Substitutions in a nanobody against a Campylobacter LprI domain protein

The target is the lysozyme inhibitor LprI N-terminal domain-containing protein from Campylobacter.

Target sequence: MKKIILTLSMLLTSTFAVDCDNAFIKAVVSMIDEPAPTRVDENSVITGATCENETLKTTFVINDSEDIKFSKFTKEQVDEFKRMQTEMLKEDFCSSKNPLIDKASWIYNYENGKNFTVINLTKEDCK

Starting nanobody, numbered sequentially along the chain: QWQLVESGGGLVQAGGSLRLSCTASGFTSRIVYMGWYRQTAGNEREWVAWITRLGDTLYADSVKGRFTISRDNAKNTVYLQMNSLKPEDTAVYYCAAPVFHPVFLSEEIYWGQGTPVTVSS

In silico complex, binder last:
């Protein structure tokens, strides 16, 4: 009984956090941030990256194209984008064996700077 | 095309030393750090050490104080100096270069072919 309680207590105290002072985290942030703005596809541009609040954060502008008018998305369409994009990001985030990046945010903004959506993942989401 | 060529493995008695080398060739713009992994039969590859382009180092606890990673930028070569070797250090050692995807924050790891290290009692 006491060994079981200790094991559960250790699981409950587990947290996910990125050490933003780590030189390897700073190198990853710089690899993303320094060349920005970086076009990803017809509808998205990486505008920067930071590490703050123990989280690696990447910021995007999502723009209209001939095929997709993101500026005209309803709330339901934004929520569907978030669901689909989360599944795609989660597949790769969870398959990574990098022990340093266990908490991340993808911040998507409209061209005018208003927030479109935010996707937050930790390694707990990979279970 | 990326290539990683390792050398320096071999048989050594416990308490001995070996120095592994890895020479990289090809385009390196998305490689932010390189390092060493090791693998025993039936197990996943285990991280050993990383080094950034600027020379910052990070070590697994099991090798800290015994292993030293370094680099020679003029030769595009990363070294692993392994001292005070133990039988538990017996493995195939792989040079590795993670290439990060800036959107997915995942890495595709480019591997060398591996260099065997055997530490006898």
């Amino acid at each position: 009984m006491k060994k079981i309680i200790l094991t559960l207590s250790m699981l409950l105290t587990s947290t996910f956090a990125v050490d933003c002072d780590n030189a390897f985290i700073k190198a990853v942030v710089s690899m993303i941030d320094e060349p920005a703005p970086t076009r990803v596809d017809e509808n998205s541009v990486i505008t920067g990256a930071t590490c703050e609040n123990e989280t690696l954060k990447t910021t995007f502008v999502i723009n209209d194209s001939e095929d997709i008018k993101f500026s005209k998305f309803t709330k339901e369409q934004v929520d569907e984008f978030k669901r689909m994009q989360t599944e795609m990001l989660k597949e790769d985030f969870c398959s990574s064996k990098n022990p340093l990046i266990d908490k991340a945010s993808w911040i998507y903004n409209y061209e005018n700077g208003k927030n479109f959506t935010v996707i937050n993942l930790t390694k707990e989401d990979c279970k | 095309q990326w290539q990683l060529v390792e050398s320096g493995g071999g048989l050594v008695q416990a308490g001995g030393s070996l120095r592994l080398s890895c020479t990289a060739s090809g385009f390196t713009s998305r490689i932010v750090y390189m390092g060493w992994y090791r693998q025993t039969a039936g197990n996943e590859r285990e991280w050993v050490a990383w080094i950034t382009r600027l020379g910052d180092t990070l070590y697994a606890d099991s090798v800290k104080g015994r292993f030293t990673i370094s680099r020679d930028n003029a030769k595009n070569t990363v070294y692993l100096q392994m001292n005070s070797l133990k039988p538990e250090d017996t493995a195939v050692y792989y040079c590795a270069a993670p290439v990060f995807h800036p959107v997915f924050l995942s890495e595709e790891i480019y591997w060398g072919q591996g260099t065997p290290v055997t530490v006898s009692s």

All structures and effects on binding here come from computation, so they are plausible predictions rather than measurements.

1. In CDR3 of the binder, L105 rests against target L56 and W106. What does L105I do? It is predicted to impair binding, and the starting design remains the incumbent. The variant cannot be placed on the target with confidence. Since leucine and isoleucine match in size and are both hydrophobic, this patch probably cares about where the side chain branches.

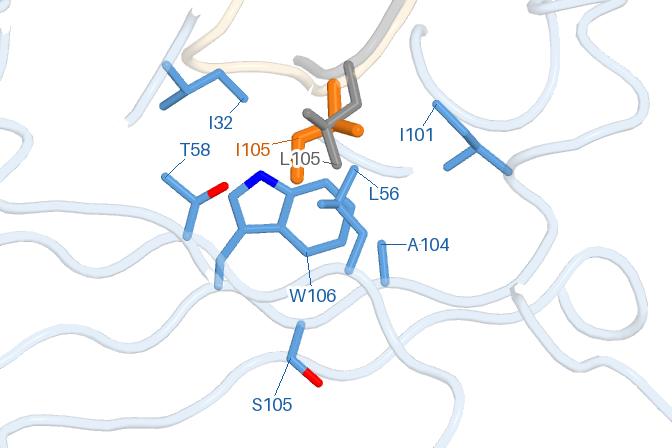
L105I, with the old side chain in gray, the new one in orange, and target residues including L56, T58 and W106 in blue. Here and below, any dashes link polar atoms that lie close in one sampled model; only those that persist from model to model count as bonds in the text.

2. Binder I51, in CDR2, only grazes target F24. How does the shorter side chain of I51V fare? The substitution is predicted to impair binding severely, and no reliable pose emerges. So faint a contact does not explain so large a loss.

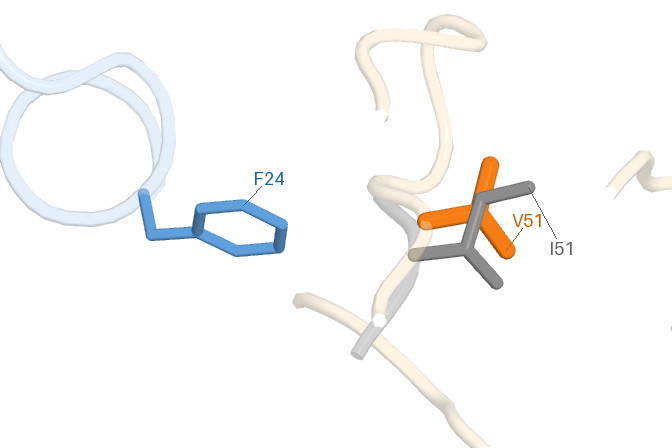
I51V beside target F24.

3. Also in the binder's CDR2, D56 lies against target A23. What follows when D56K reverses its charge? Binding is predicted to be greatly impaired. The modelled complex is too uncertain to give contacts, but a long, positive side chain may suit this spot poorly, particularly with target K26 nearby.

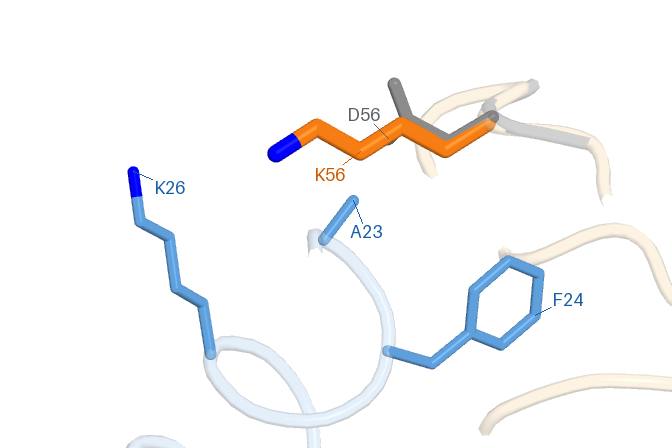
D56K laid onto the earlier design's pose, with target A23, F24 and K26.

4. What if I51D puts a charge in place of binder I51, with its marginal contact to target F24? Predicted binding is about unchanged, and the incumbent stays. D51 has no stable partner on the target. Binder V32 gains F24 while T52 and L58 lose it, and binder R53 now meets target A27 and hydrogen-bonds to S30. These shifts may cancel out, though they do not explain why aspartate is tolerated when valine is not.

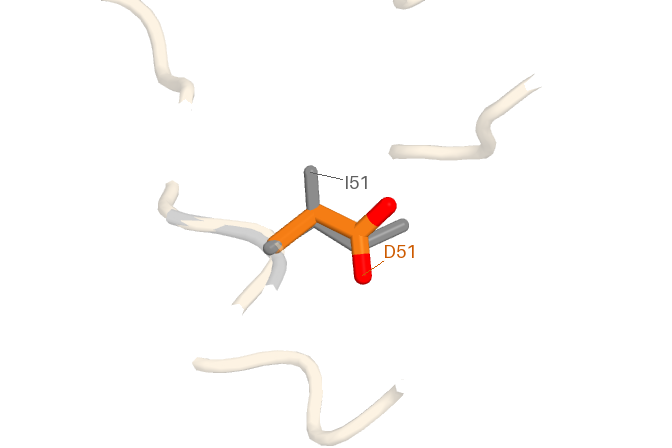
I51D, with the old binder laid onto the new pose and no target residue near enough to draw.

5. D56L replaces the binder's aspartate against target A23 with a hydrophobic side chain of similar shape. What is the effect? It is predicted to impair binding sharply, leaving no trustworthy pose. Although A23 is nonpolar, the position facing it seems to prefer a short, polar residue.

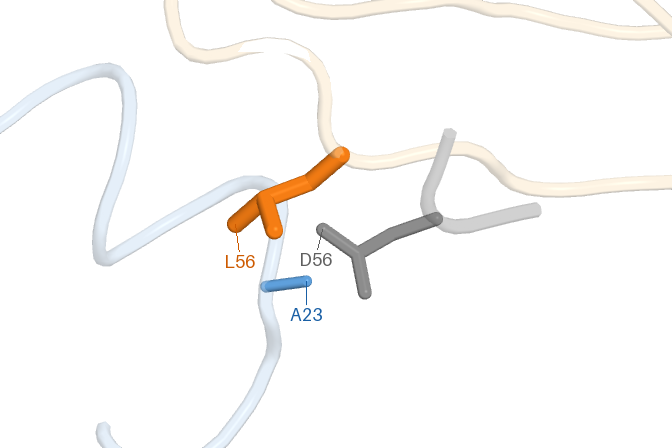
D56L beside target A23.

6. Binder P98, in CDR3, has no lasting contact with the target. Does P98L make a difference? It is predicted to improve binding, and the variant becomes the incumbent. L98 brushes target F24. Binder V32 also gains F24 as W50, T52 and L58 leave it, and binder T52 and R53 settle against target A27. The leucine's own contact is light, so the benefit may come from freeing the backbone of proline's constraint and letting the loops sit differently.

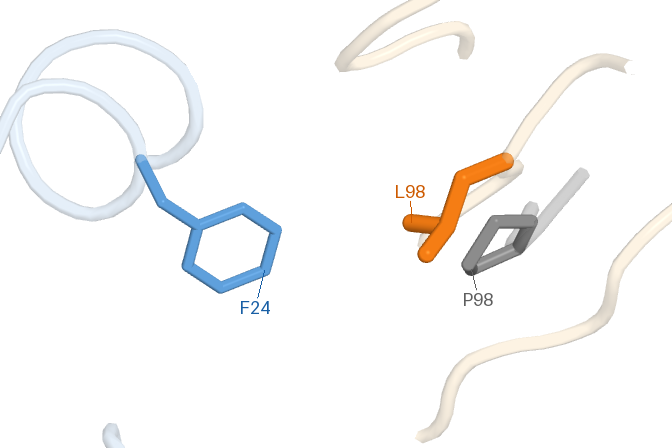
P98L beside target F24.

7. With binder L98 lightly touching target F24, what comes of adding an aromatic ring through L98Y? A large impairment of binding is predicted, so leucine stays. The variant has no dependable placement on the target. The space beside F24 may accept leucine yet be unable to house a bulkier ring and its hydroxyl.

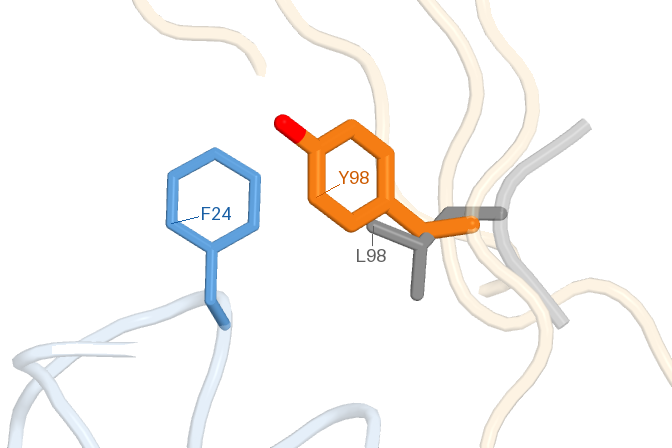
L98Y beside target F24.

8. Binder D56 still sits against target A23. How does the small, neutral serine of D56S compare? It is predicted to impair binding and is not kept. S56 hardly reaches A23. Serine preserves polarity, perhaps why it costs less than lysine or leucine does in the starting design, but it lacks aspartate's reach and charge.

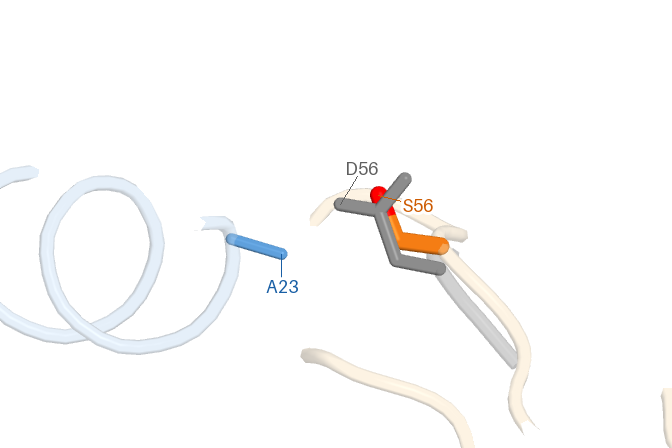
D56S beside target A23.

9. In the binder's CDR1, S29 just skims target M31. What does the long, charged side chain of S29R bring? Binding is predicted to be impaired. R29 finds no steady partner. Binder R30 forms a salt bridge with target E34 and binder W50 meets target F24 and L100, but binder V32 leaves F24, and T52 and R53 leave target A27. Those lost contacts are the ones that arrive with P98L, and they may be worth more than their replacements.

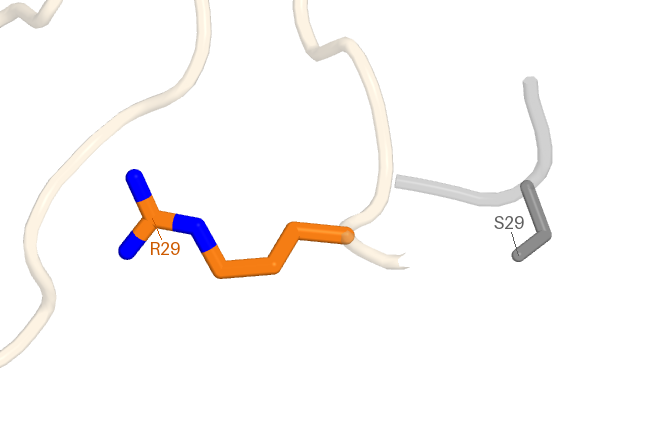
S29R, with the old binder laid onto the new pose and no target residue within drawing range.

10. Binder L54, in CDR2, lies along a target helix at K26, A27 and S30. What happens with its isomer, in L54I? This step is predicted to impair binding heavily. I54 holds on to K26 alone. Branching closer to the backbone probably keeps the side chain from spreading across the helix as leucine does.

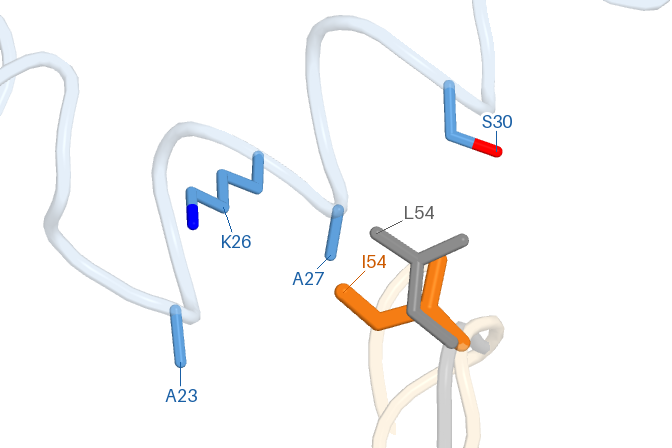
L54I with target A23, K26, A27 and S30.

11. Suppose L54S instead makes that binder leucine, which covers target K26, A27 and S30, small and polar. What then? The substitution is predicted to impair binding. S54 makes no persistent contact. Binder Y33 hydrogen-bonds to target N98 and binder W50 meets target F24 and L100, while the contacts lost in step 9 disappear again. Leucine may help hold CDR2 in place against the helix.

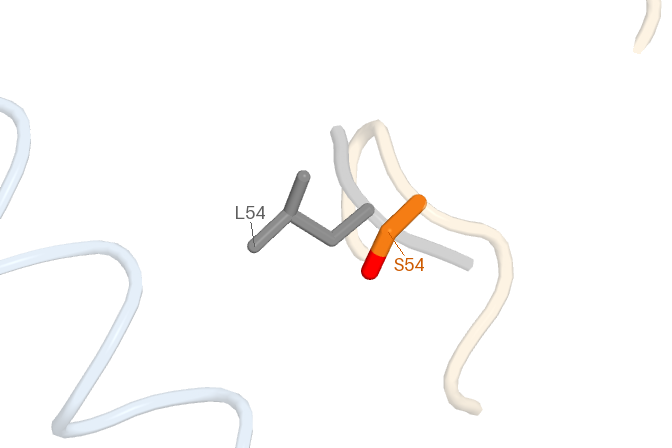
L54S, with the old binder laid onto the new pose and no target residue close enough to show.

12. L54A keeps the binder's side chain at target K26, A27 and S30 nonpolar but trims it to a methyl group. How does it do? Binding is predicted to be strongly impaired, and L54 stays. No convincing pose is found. Nonpolar character without leucine's reach appears insufficient, although the contacts do not say why alanine fares worse than serine.

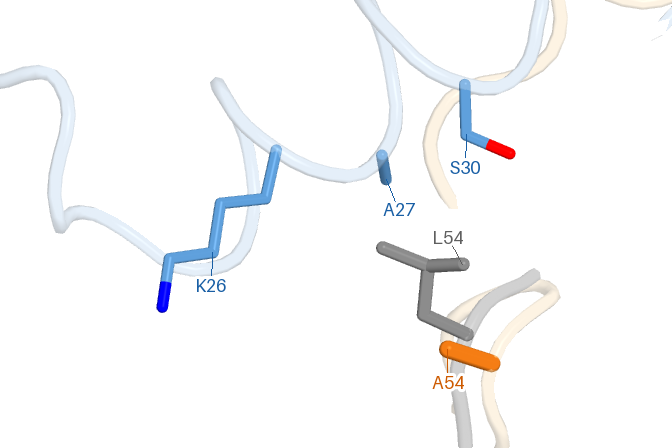
L54A laid onto the earlier design's pose, with target K26, A27 and S30.

13. In the incumbent's CDR2, T52 touches target A27. What is the result of the much larger side chain in T52Y? It is predicted to improve binding and is carried forward with P98L. Y52 spans target A23, F24 and A27, while binder Y33 loosens from F24. The small alanines likely leave a shallow hollow on the helix where a flat ring can lie next to the phenylalanine.

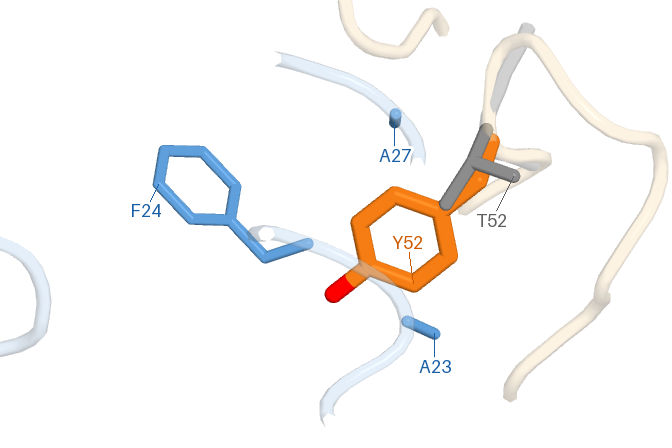
T52Y with target A23, F24 and A27.

14. Binder Y52 now covers target A23, F24 and A27. Where does an aliphatic replacement, Y52I, lead? It is predicted to impair binding by a wide margin. I52 only brushes A23 and A27, and although binder Y33 returns to F24, binder V32 loses A27. The position seems to reward the breadth of a ring more than hydrophobicity alone.

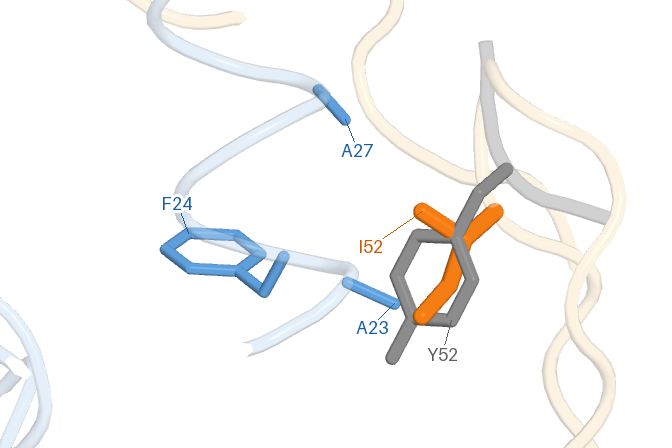
Y52I with target A23, F24 and A27.

15. With Y52 in place, binder L54 still contacts target K26, A27 and S30. How does L54S behave in this setting? Again the prediction is impaired binding. S54 makes only glancing contact with target A23 and A27, which suggests that the neighboring tyrosine cannot make up for leucine's packing.

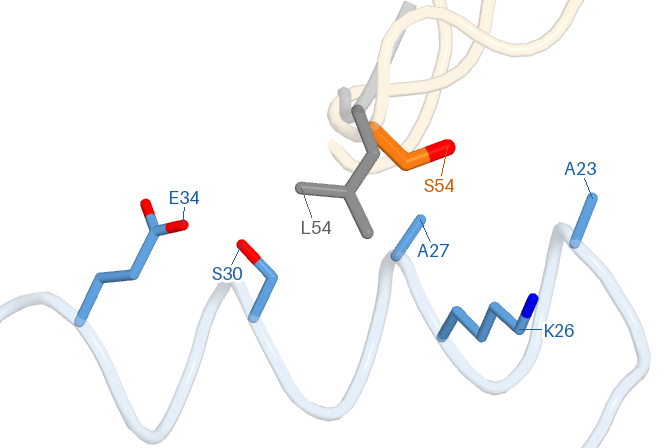
L54S with target A23, K26, A27, S30 and E34.

16. Binder Y33, in CDR1, is in faint contact with target F24. What does removing its ring with Y33A do? The substitution is predicted to improve binding and joins P98L and T52Y in the incumbent. A33 has no regular target contact, binder V32 loses F24, and binder L54 loses target A27. These losses do not explain the gain. One possibility is that alanine relieves crowding around F24, which binder Y52 and L98 also approach.

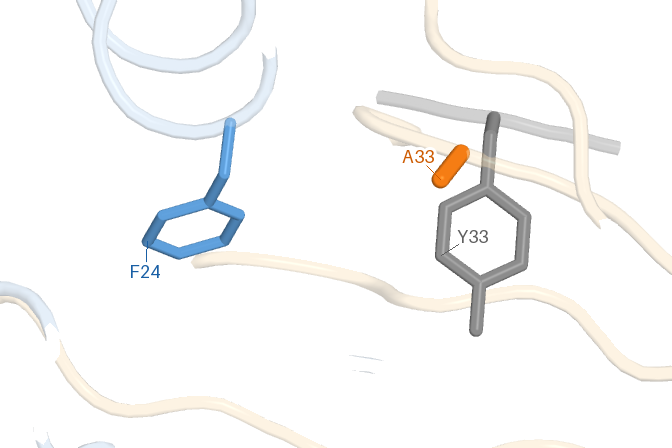
Y33A beside target F24.

17. Binder L54 now rests on only target K26 and S30. What does L54S do here? It is once more predicted to impair binding, so leucine is retained. S54 skims target A23 and A27, and binder D56 gains a salt bridge with K26. That charge pair apparently does not repay the loss of leucine against the helix.

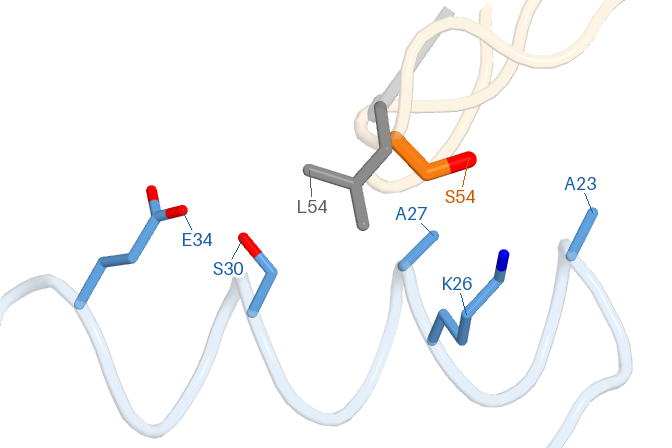
L54S among target A23, K26, A27, S30 and E34.

18. In the binder's CDR3, F104 presses against target M88, L89 and D92. What changes when F104Y adds a hydroxyl? Predicted binding stays about level, and the incumbent keeps F104. Y104 retains L89 and D92 but loses M88. The ring common to both residues probably supplies most of what this helical patch needs.

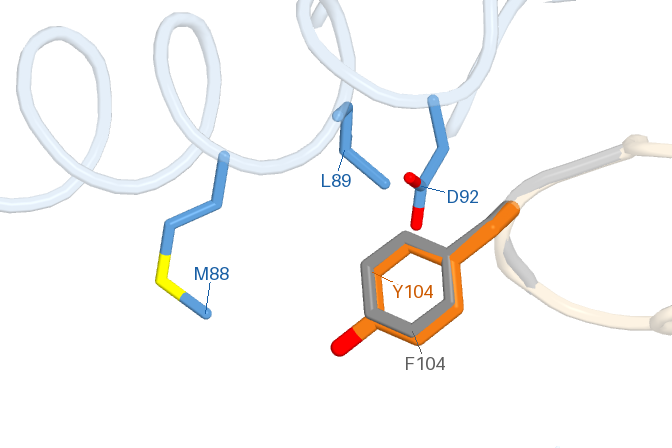
F104Y with target M88, L89 and D92.

The best design overall carries Y33A, T52Y and P98L. It is predicted to bind far better than the starting nanobody, and its interface is modelled with confidence.

Final sequence: QWQLVESGGGLVQAGGSLRLSCTASGFTSRIVAMGWYRQTAGNEREWVAWIYRLGDTLYADSVKGRFTISRDNAKNTVYLQMNSLKPEDTAVYYCAALVFHPVFLSEEIYWGQGTPVTVSS

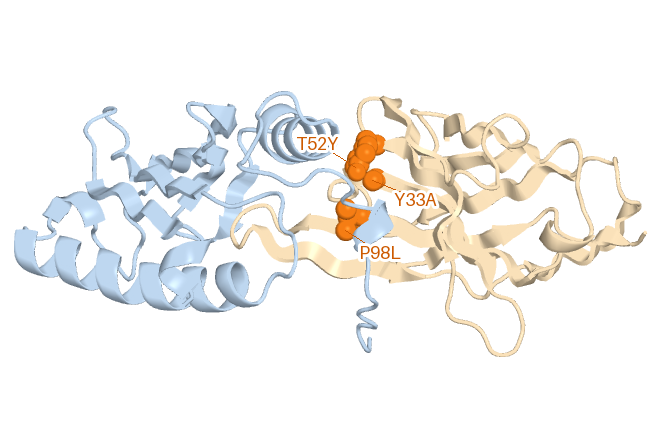
The whole final complex, with the target in pale blue, the binder in pale orange and the side chains that differ from the start as orange spheres.

The predictions favor a binder that covers the target's helical face from A23 to E34 with closely fitting side chains. On the binder, that means tyrosine at 52 across target A23, F24 and A27, leucine at 54 against target K26 and S30, and aspartate at 56 beside A23. Near F24 they favor leucine at binder position 98 and, with Y52 and L98 present, a small residue at 33. Binder V32 and R53 complete this face, the latter through a salt bridge to target E34, though neither is varied here.

The binder's CDR3 supplies a further, largely hydrophobic surface. Leucine is preferred at 105, against target L56 and W106, while either phenylalanine or tyrosine serves at 104. Binder F100, P102 and V103 add packing, with a backbone hydrogen bond from V103 to W106, and binder E107 and E108 make polar contacts with target S96 and K3, respectively. Binder Y37 and I109 meet target L8, and binder W111 meets target I4. The preferences of these additional positions are untested.

The predictions disfavor isoleucine at binder positions 52, 54 and 105, small residues at 54, tyrosine at 98, arginine at 29, valine at 51, and lysine, leucine or serine at 56. Against this target, the shape of a side chain appears to count for more than added bulk or hydrophobicity.